The target is the UPF0102 protein E2O74_06780 from a Chloroflexota bacterium: MTSHLTPRELGTHGERLAEEHLVGLGYRILDRNWRWQKGELDLVAEQGDEVVFVEVKTRRSQTYGPPEESITRAKRDKLIQTAYAYLGSANRQDVHWRIDVVAIDMERDGTVIRLEHIVSAVEGD

The starting design is a 63-residue minibinder: QYERFAREMRELQDVRKRLEEKGFEIGHHLYFDNNKFIYRYRDKRGRKRKATLEELKEILAAQ

Backbone model:
Amino acid sequence: MTSHLTPRELGTHGERLAEEHLVGLGYRILDRNWRWQKGELDLVAEQGDEVVFVEVKTRRSQTYGPPEESITRAKRDKLIQTAYAYLGSANRQDVHWRIDVVAIDMERDGTVIRLEHIVSAVEGD
Amino acid sequence: QYERFAREMRELQDVRKRLEEKGFEIGHHLYFDNNKFIYRYRDKRGRKRKATLEELKEILAAQ
């Protein structure tokens, strides 16, 4: 009764889970919820010499619903634009970088049902 | 569940690293079933497999 998370709380919880997942893979977390103009980067991480921008998608599922929606072209373009802004602000314009998606299905109380990490889900060039 | 997830990820890190040195690909897909985390992974021959963390530890020990 009191265990149900709001959509915002599920998103925040999902970002925490995604971070633990990335750290568990040996990534180093550089930034969280980085904002520039109207864009936002959920997580910014580093794997070796590569900067990895991670879009976290959370879904509350009580049904056998359709698969998680892919990133729209508009969202993709915004992510790439924001990623370039980040790299410029960090003076890292010449590093290799990519955009991954971490998709997490959760129960309404935040219990993880499934986590899928899609490497290079968005092609940057 | 978060604390359990975080602990599991820490334990997986070492096992995953060692198995990946042997040609496995692990850690990008998991689901929760029957009160356990199940990892979908590729073995060193590229075959799709699934295992719990305990089973991954046993696989590593057999390498």

The site pairs a target helix, bearing H13, R16, L17, E20, H21, G24 and L25, with a strand running from I113 to H117. The binder lays its first helix against the former and hydrogen-bonds its first strand to the latter. All structures and outcomes here are computed, not measured. Each candidate is made from, and compared with, the best design so far, called the incumbent.

## Candidate 1: Y31A

Y31, on the binder's first strand, rests against the target's R114. Where is the Y31A variant predicted to land relative to the incumbent?

Far below it. No reliable bound structure emerges. The ring probably gives the long arginine side chain a broad surface that a methyl group cannot supply.

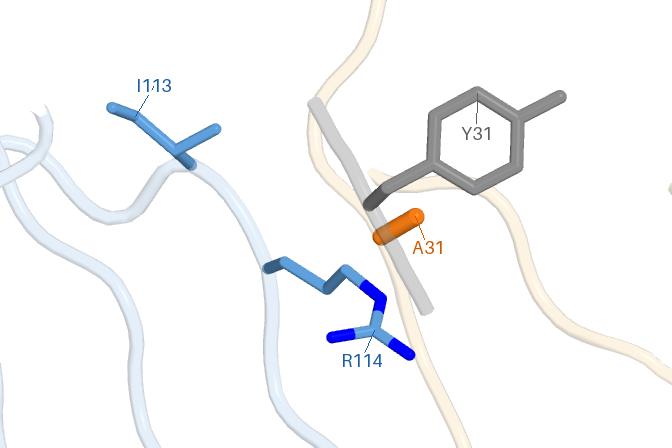
Y31A near the target's I113 and R114, with the old side chain gray, the new one orange and target residues blue. In every panel, a dashed line is a polar contact in that particular model; the text counts only contacts that most of the models share.

## Candidate 2: L30F+F32M

The binder's strand residues L30 and F32 meet the target's L115 and I113, respectively, through side-chain contact and backbone hydrogen bonds. What is the predicted verdict on L30F+F32M: tighter, looser or the same binding?

Looser. Both positions keep their partners, and the binder's F37 reaches the target's V112, but Q1 loses V112 and Y2 loses the target's H13. The strand changes may unsettle the binder's N-terminus, though neither can be blamed alone.

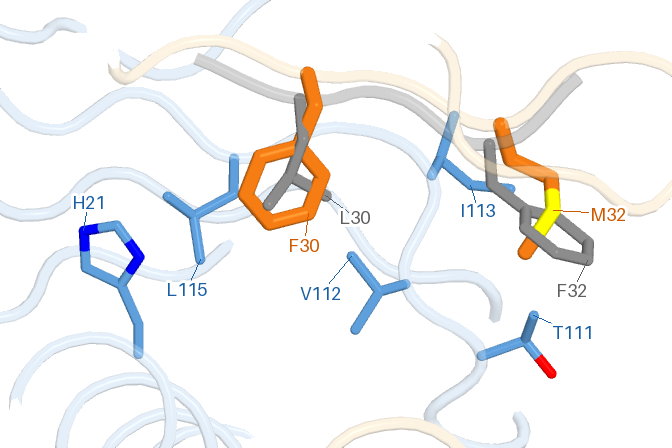
L30F+F32M beside the target's V112, I113 and L115.

## Candidate 3: H28N

H28, in the loop before the binder's first strand, touches the target's H117 and shares a backbone hydrogen bond with it. Is H28N predicted to be deleterious to binding?

Yes, severely. The complex can no longer be modelled with confidence. In this setting, the histidine ring may help hold the end of the strand pairing.

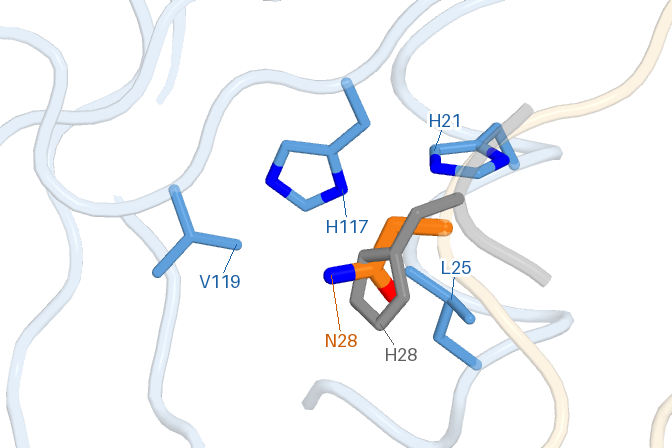
H28N near the target's H21, L25 and H117.

## Candidate 4: Q1S+L30F+F32M

The binder's terminal Q1 touches the target's T111 and V112 and hydrogen-bonds to the V112 backbone, while L30 and F32 lie against L115 and I113. Compared with the incumbent, does Q1S+L30F+F32M have improved predicted binding?

No, it declines. S1 makes no lasting contact, and the binder's R16 loses its hydrogen bond to the target's L25 backbone. The strand pairing holds and F37 again reaches V112, but serine evidently fails to rescue the two strand mutations.

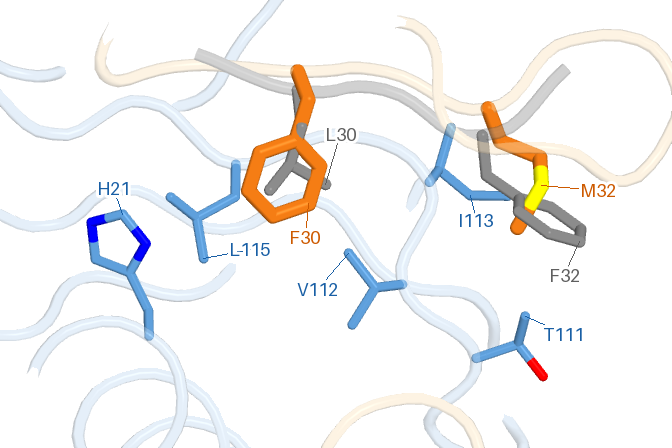
The L30F+F32M mutations of this candidate, beside the target's V112, I113 and L115.

## Candidate 5: G27D+H29S+L30F

In the binder's loop, G27 grazes the target's H21 and L25, and H29 touches E116; on the strand, L30 pairs with L115. Where is G27D+H29S+L30F predicted to land?

Above the incumbent, so all three mutations carry forward. S29 keeps E116 and hydrogen-bonds to the target's H117 backbone, F30 keeps L115, and D27 has no stable partner. The binder's H28 gains L25 and F37 gains V112, while Q1 loses V112 and R16 loses its bond to L25. The serine's new bond may help, but this candidate cannot apportion credit.

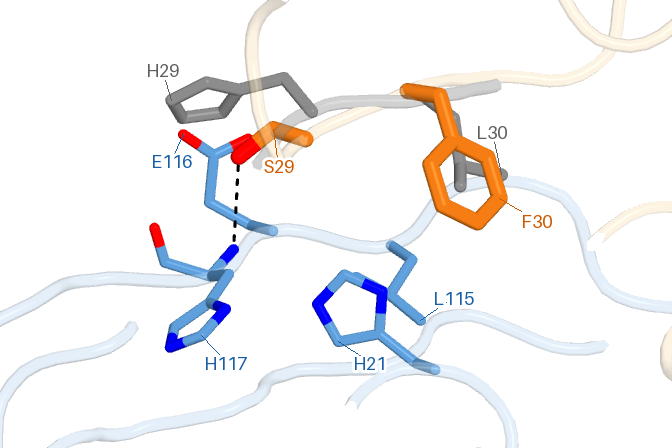
H29S+L30F beside the target's H21, L115, E116 and H117.

## Candidate 6: F30L

The binder's F30 lies against the target's L115, their backbones hydrogen-bonded. Is predicted binding tighter, looser or the same with the reversion F30L?

Much looser. Leucine keeps both interactions, and the binder's Q1 regains V112 while Y2 gains L17, but F5 and F37 both lose V112. Phenylalanine therefore matters in this background, perhaps because its bulk positions the surrounding nonpolar side chains.

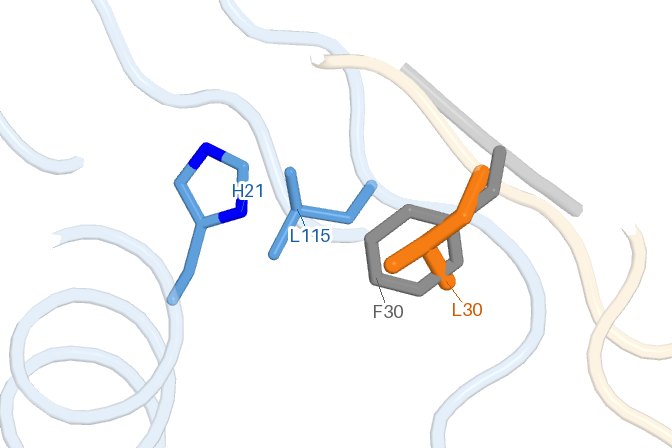
F30L beside the target's H21 and L115.

## Candidate 7: F5M

F5, on the binder's first helix, touches the target's L17, E20 and V112. Is F5M expected to harm binding?

Yes, greatly. No dependable binding arrangement is found. A rigid ring probably fills the space between the target's helix and V112 better than slim, flexible methionine.

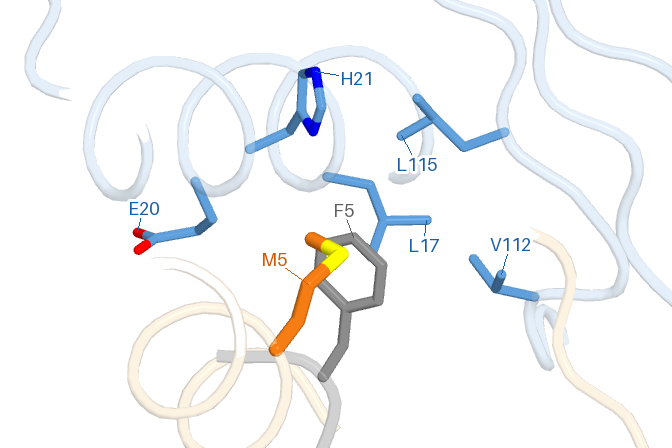
F5M among the target's L17, E20 and V112.

## Candidate 8: H28N+F32M

The binder's H28 now touches the target's L25 and H117, and F32 pairs with I113. Does H28N+F32M improve predicted binding over the incumbent?

Yes, by a wide margin, and both mutations carry forward. N28 keeps both partners, while M32 holds I113 and its backbone bond and also touches T111. Each mutation appeared in losing candidates earlier, so their value seems to depend on their neighbours, possibly the altered residues 27, 29 and 30. The contacts do little to explain so large a gain.

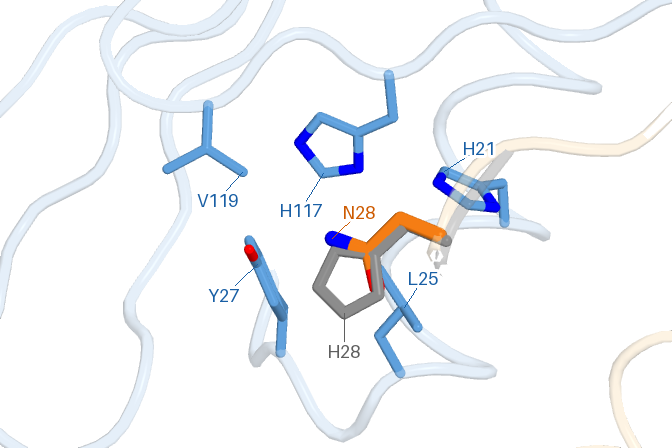
H28N near the target's H21, L25 and H117.

## Candidate 9: Y2H+F37Y

The binder's Y2 touches the target's R16 and E20, hydrogen-bonding to the latter, and F37 on the second strand touches V112. Where does the model place Y2H+F37Y relative to the incumbent?

Below it. H2 touches only E20, without the bond, while Y37 adds a hydrogen bond to the V112 backbone. Histidine's shorter reach is a plausible cost, but the two effects are not separated.

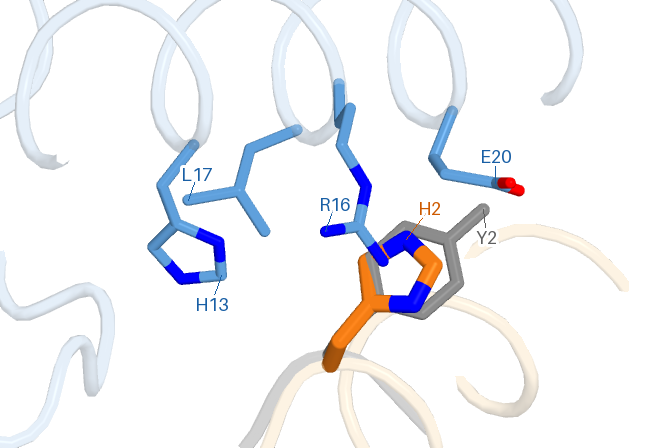
Y2H facing the target's R16 and E20.

## Candidate 10: R16K+S29D

The binder's R16 leans on the target's L25; S29 touches and hydrogen-bonds to E116, and also bonds to the H117 backbone. What is the computed verdict on R16K+S29D: tighter, looser or the same?

Far looser. K16 still touches L25 and D29 retains the H117 bond, but the aspartate puts a negative charge beside the target's E116. Repulsion is the likeliest cause, although the lysine may contribute.

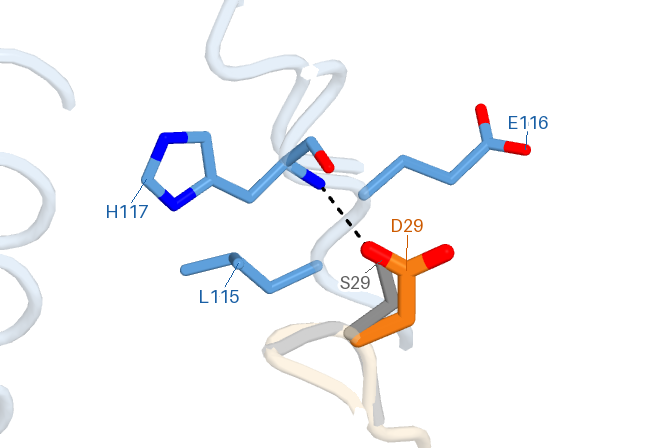
S29D beside the target's E116 and H117.

## Candidate 11: Q13G

Q13, on the binder's first helix, touches the target's G24. Is Q13G deleterious to predicted binding?

No, it is advantageous, and it joins the incumbent. G13 only brushes G24. Removing the side chain may let the helices settle together more easily, but no new contact accounts for the gain.

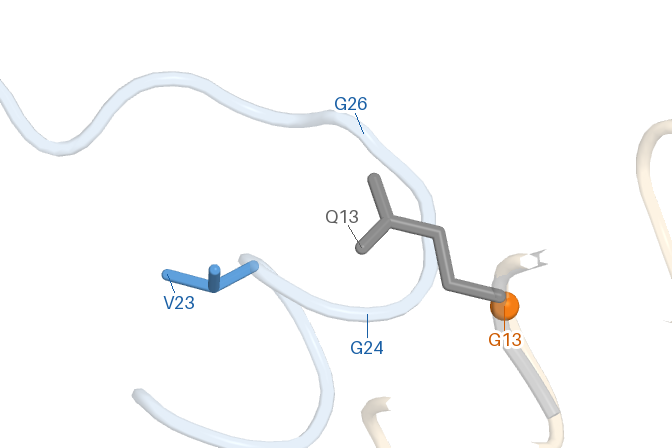
Q13G opposite the target's V23, G24 and G26.

## Candidate 12: M9Y

The binder's helical M9 lies against the target's E20 and H21. Set against the incumbent, does M9Y show improved binding in the model?

No, it declines sharply. Y9 hydrogen-bonds to H21 and reaches G24 but leaves E20. The binder's F30 also gains V112, and R40 forms a salt bridge with E116. These additions do not explain the decline; the stiff ring may fit between the helices less well than methionine.

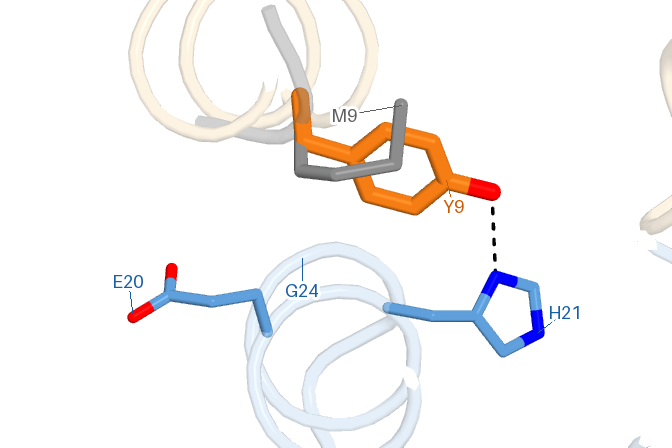
M9Y beside the target's E20, H21 and G24.

## Candidate 13: F5W

The binder's F5 sits among the target's L17, E20 and V112. Where is F5W expected to land relative to the incumbent?

Below it. W5 keeps all three partners, reaches L115 and hydrogen-bonds to the L17 backbone. The contacts show no obvious fault, but the larger ring may crowd a space that suits phenylalanine.

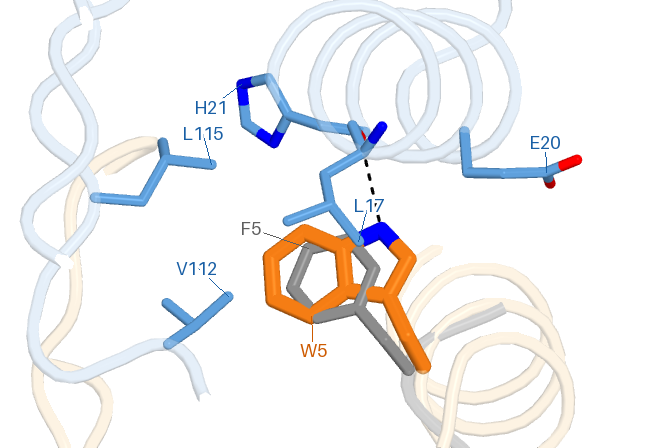
F5W among the target's L17, E20, V112 and L115.

## Candidate 14: Y2K+R16F

The binder's Y2 spans the target's R16 and E20, and the binder's own R16 touches L25. Should Y2K+R16F be predicted to bind more tightly, more loosely or the same?

Much more loosely. K2 loses E20 and brings a positive charge close to the target's R16, while F16 scarcely reaches L25. Repulsion and lost contact probably outweigh a new salt bridge from the binder's R40 to E116.

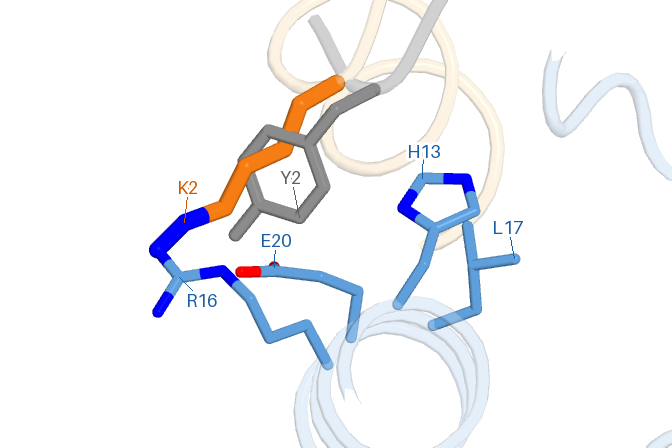
Y2K facing the target's R16 and E20.

## Candidate 15: F5A+A6Y+M32F

The binder's F5 touches the target's L17, E20 and V112, A6 touches E20, and M32 pairs with I113. Is F5A+A6Y+M32F predicted to be deleterious?

Yes, strongly. A5 only grazes L17, while Y6 spreads over the target's H13, R16, L17 and E20 and hydrogen-bonds to H13. The binder's Y2 shifts from R16 and E20 to the target's L5 and H13, R10 forms a salt bridge with E20, and F32 keeps I113. A ring at position 6 apparently cannot replace the one at 5, though M32F may share the blame.

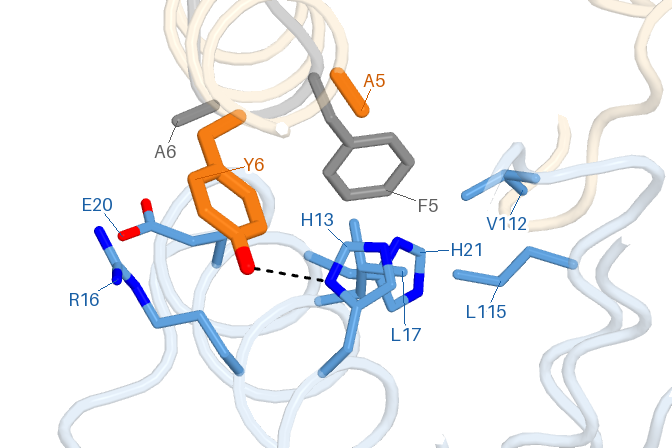
F5A+A6Y near the target's H13, R16, L17, E20 and V112.

## Candidate 16: A6R+R16V+N28W

The binder's A6 touches the target's E20, its R16 touches L25, and N28 touches L25 and H117. Does A6R+R16V+N28W improve on the incumbent's predicted binding?

No, it falls a long way. R6 forms a salt bridge with E20, but V16 has no persistent contact, and W28 trades H117 for H21 while keeping L25. The losses at this end of the site may outweigh the charge pair.

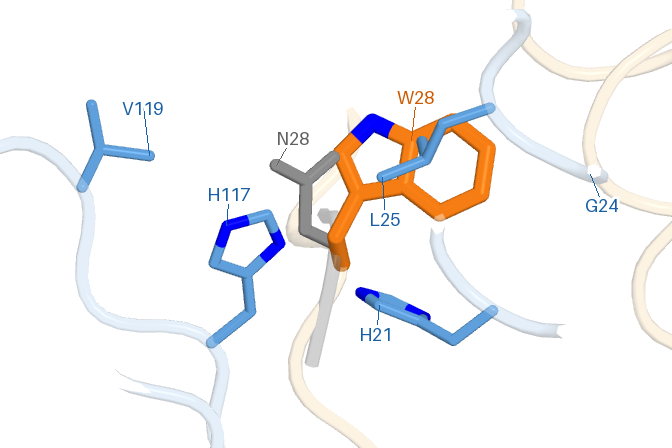
N28W near the target's H21, L25 and H117.

## Candidate 17: Y2A+F5Y

The binder's Y2 holds the target's R16 and E20, and F5 contacts L17, E20 and V112. Where does Y2A+F5Y land in the predictions?

Far below the incumbent. A2 makes no sustained contact, while Y5 keeps its partners and hydrogen-bonds to the L17 backbone. Losing the ring and hydroxyl at position 2 probably hurts, and burying a hydroxyl at position 5 may too.

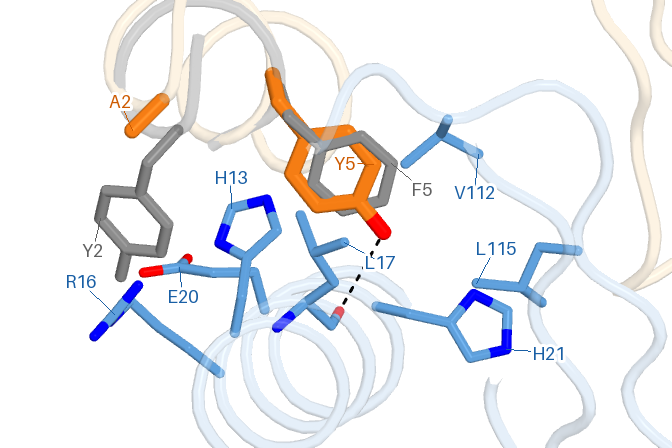
Y2A+F5Y near the target's R16, L17, E20 and V112.

## What the target favors

The best design is candidate 11, carrying Q13G+G27D+H28N+H29S+L30F+F32M. It has a confidently modelled interface and far better predicted binding than the start: QYERFAREMRELGDVRKRLEEKGFEIDNSFYMDNNKFIYRYRDKRGRKRKATLEELKEILAAQ

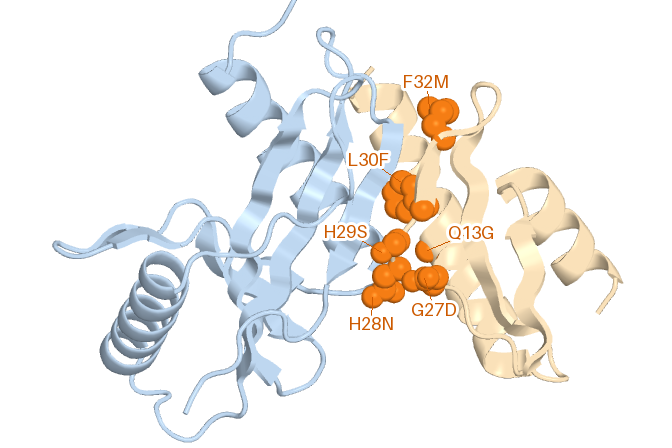
The final complex, with the target pale blue, the binder pale orange and side chains that differ from the start as orange spheres.

On the binder's helix, the predictions favor phenylalanine at 5 against the target's L17, E20 and V112, flexible methionine at 9 against E20 and H21, and glycine over glutamine at 13, opposite G24. Tyrosine at 2, bridging the target's R16 and E20, alanine at 6 and arginine at 16 also stay, although their replacements were tested only in combinations.

Along the target's strand, the predictions favor backbone pairing supported by the binder's F30 on L115 and Y31 on R114, with M32 on I113 and F37 on V112. The preceding loop does best with small polar residues: S29 by the target's E116 and N28 by L25 and H117, the latter succeeding only alongside the other retained loop and strand mutations.

The predictions argue against shrinking the aromatic side chains at binder positions 5, 30 and 31, or adding bulk at 5 and 9. They also suggest avoiding a positive charge beside the target's R16 or a negative one beside E116. An extra hydrogen bond or salt bridge is no guarantee of improvement, since several candidates gain one and are still predicted to bind less well.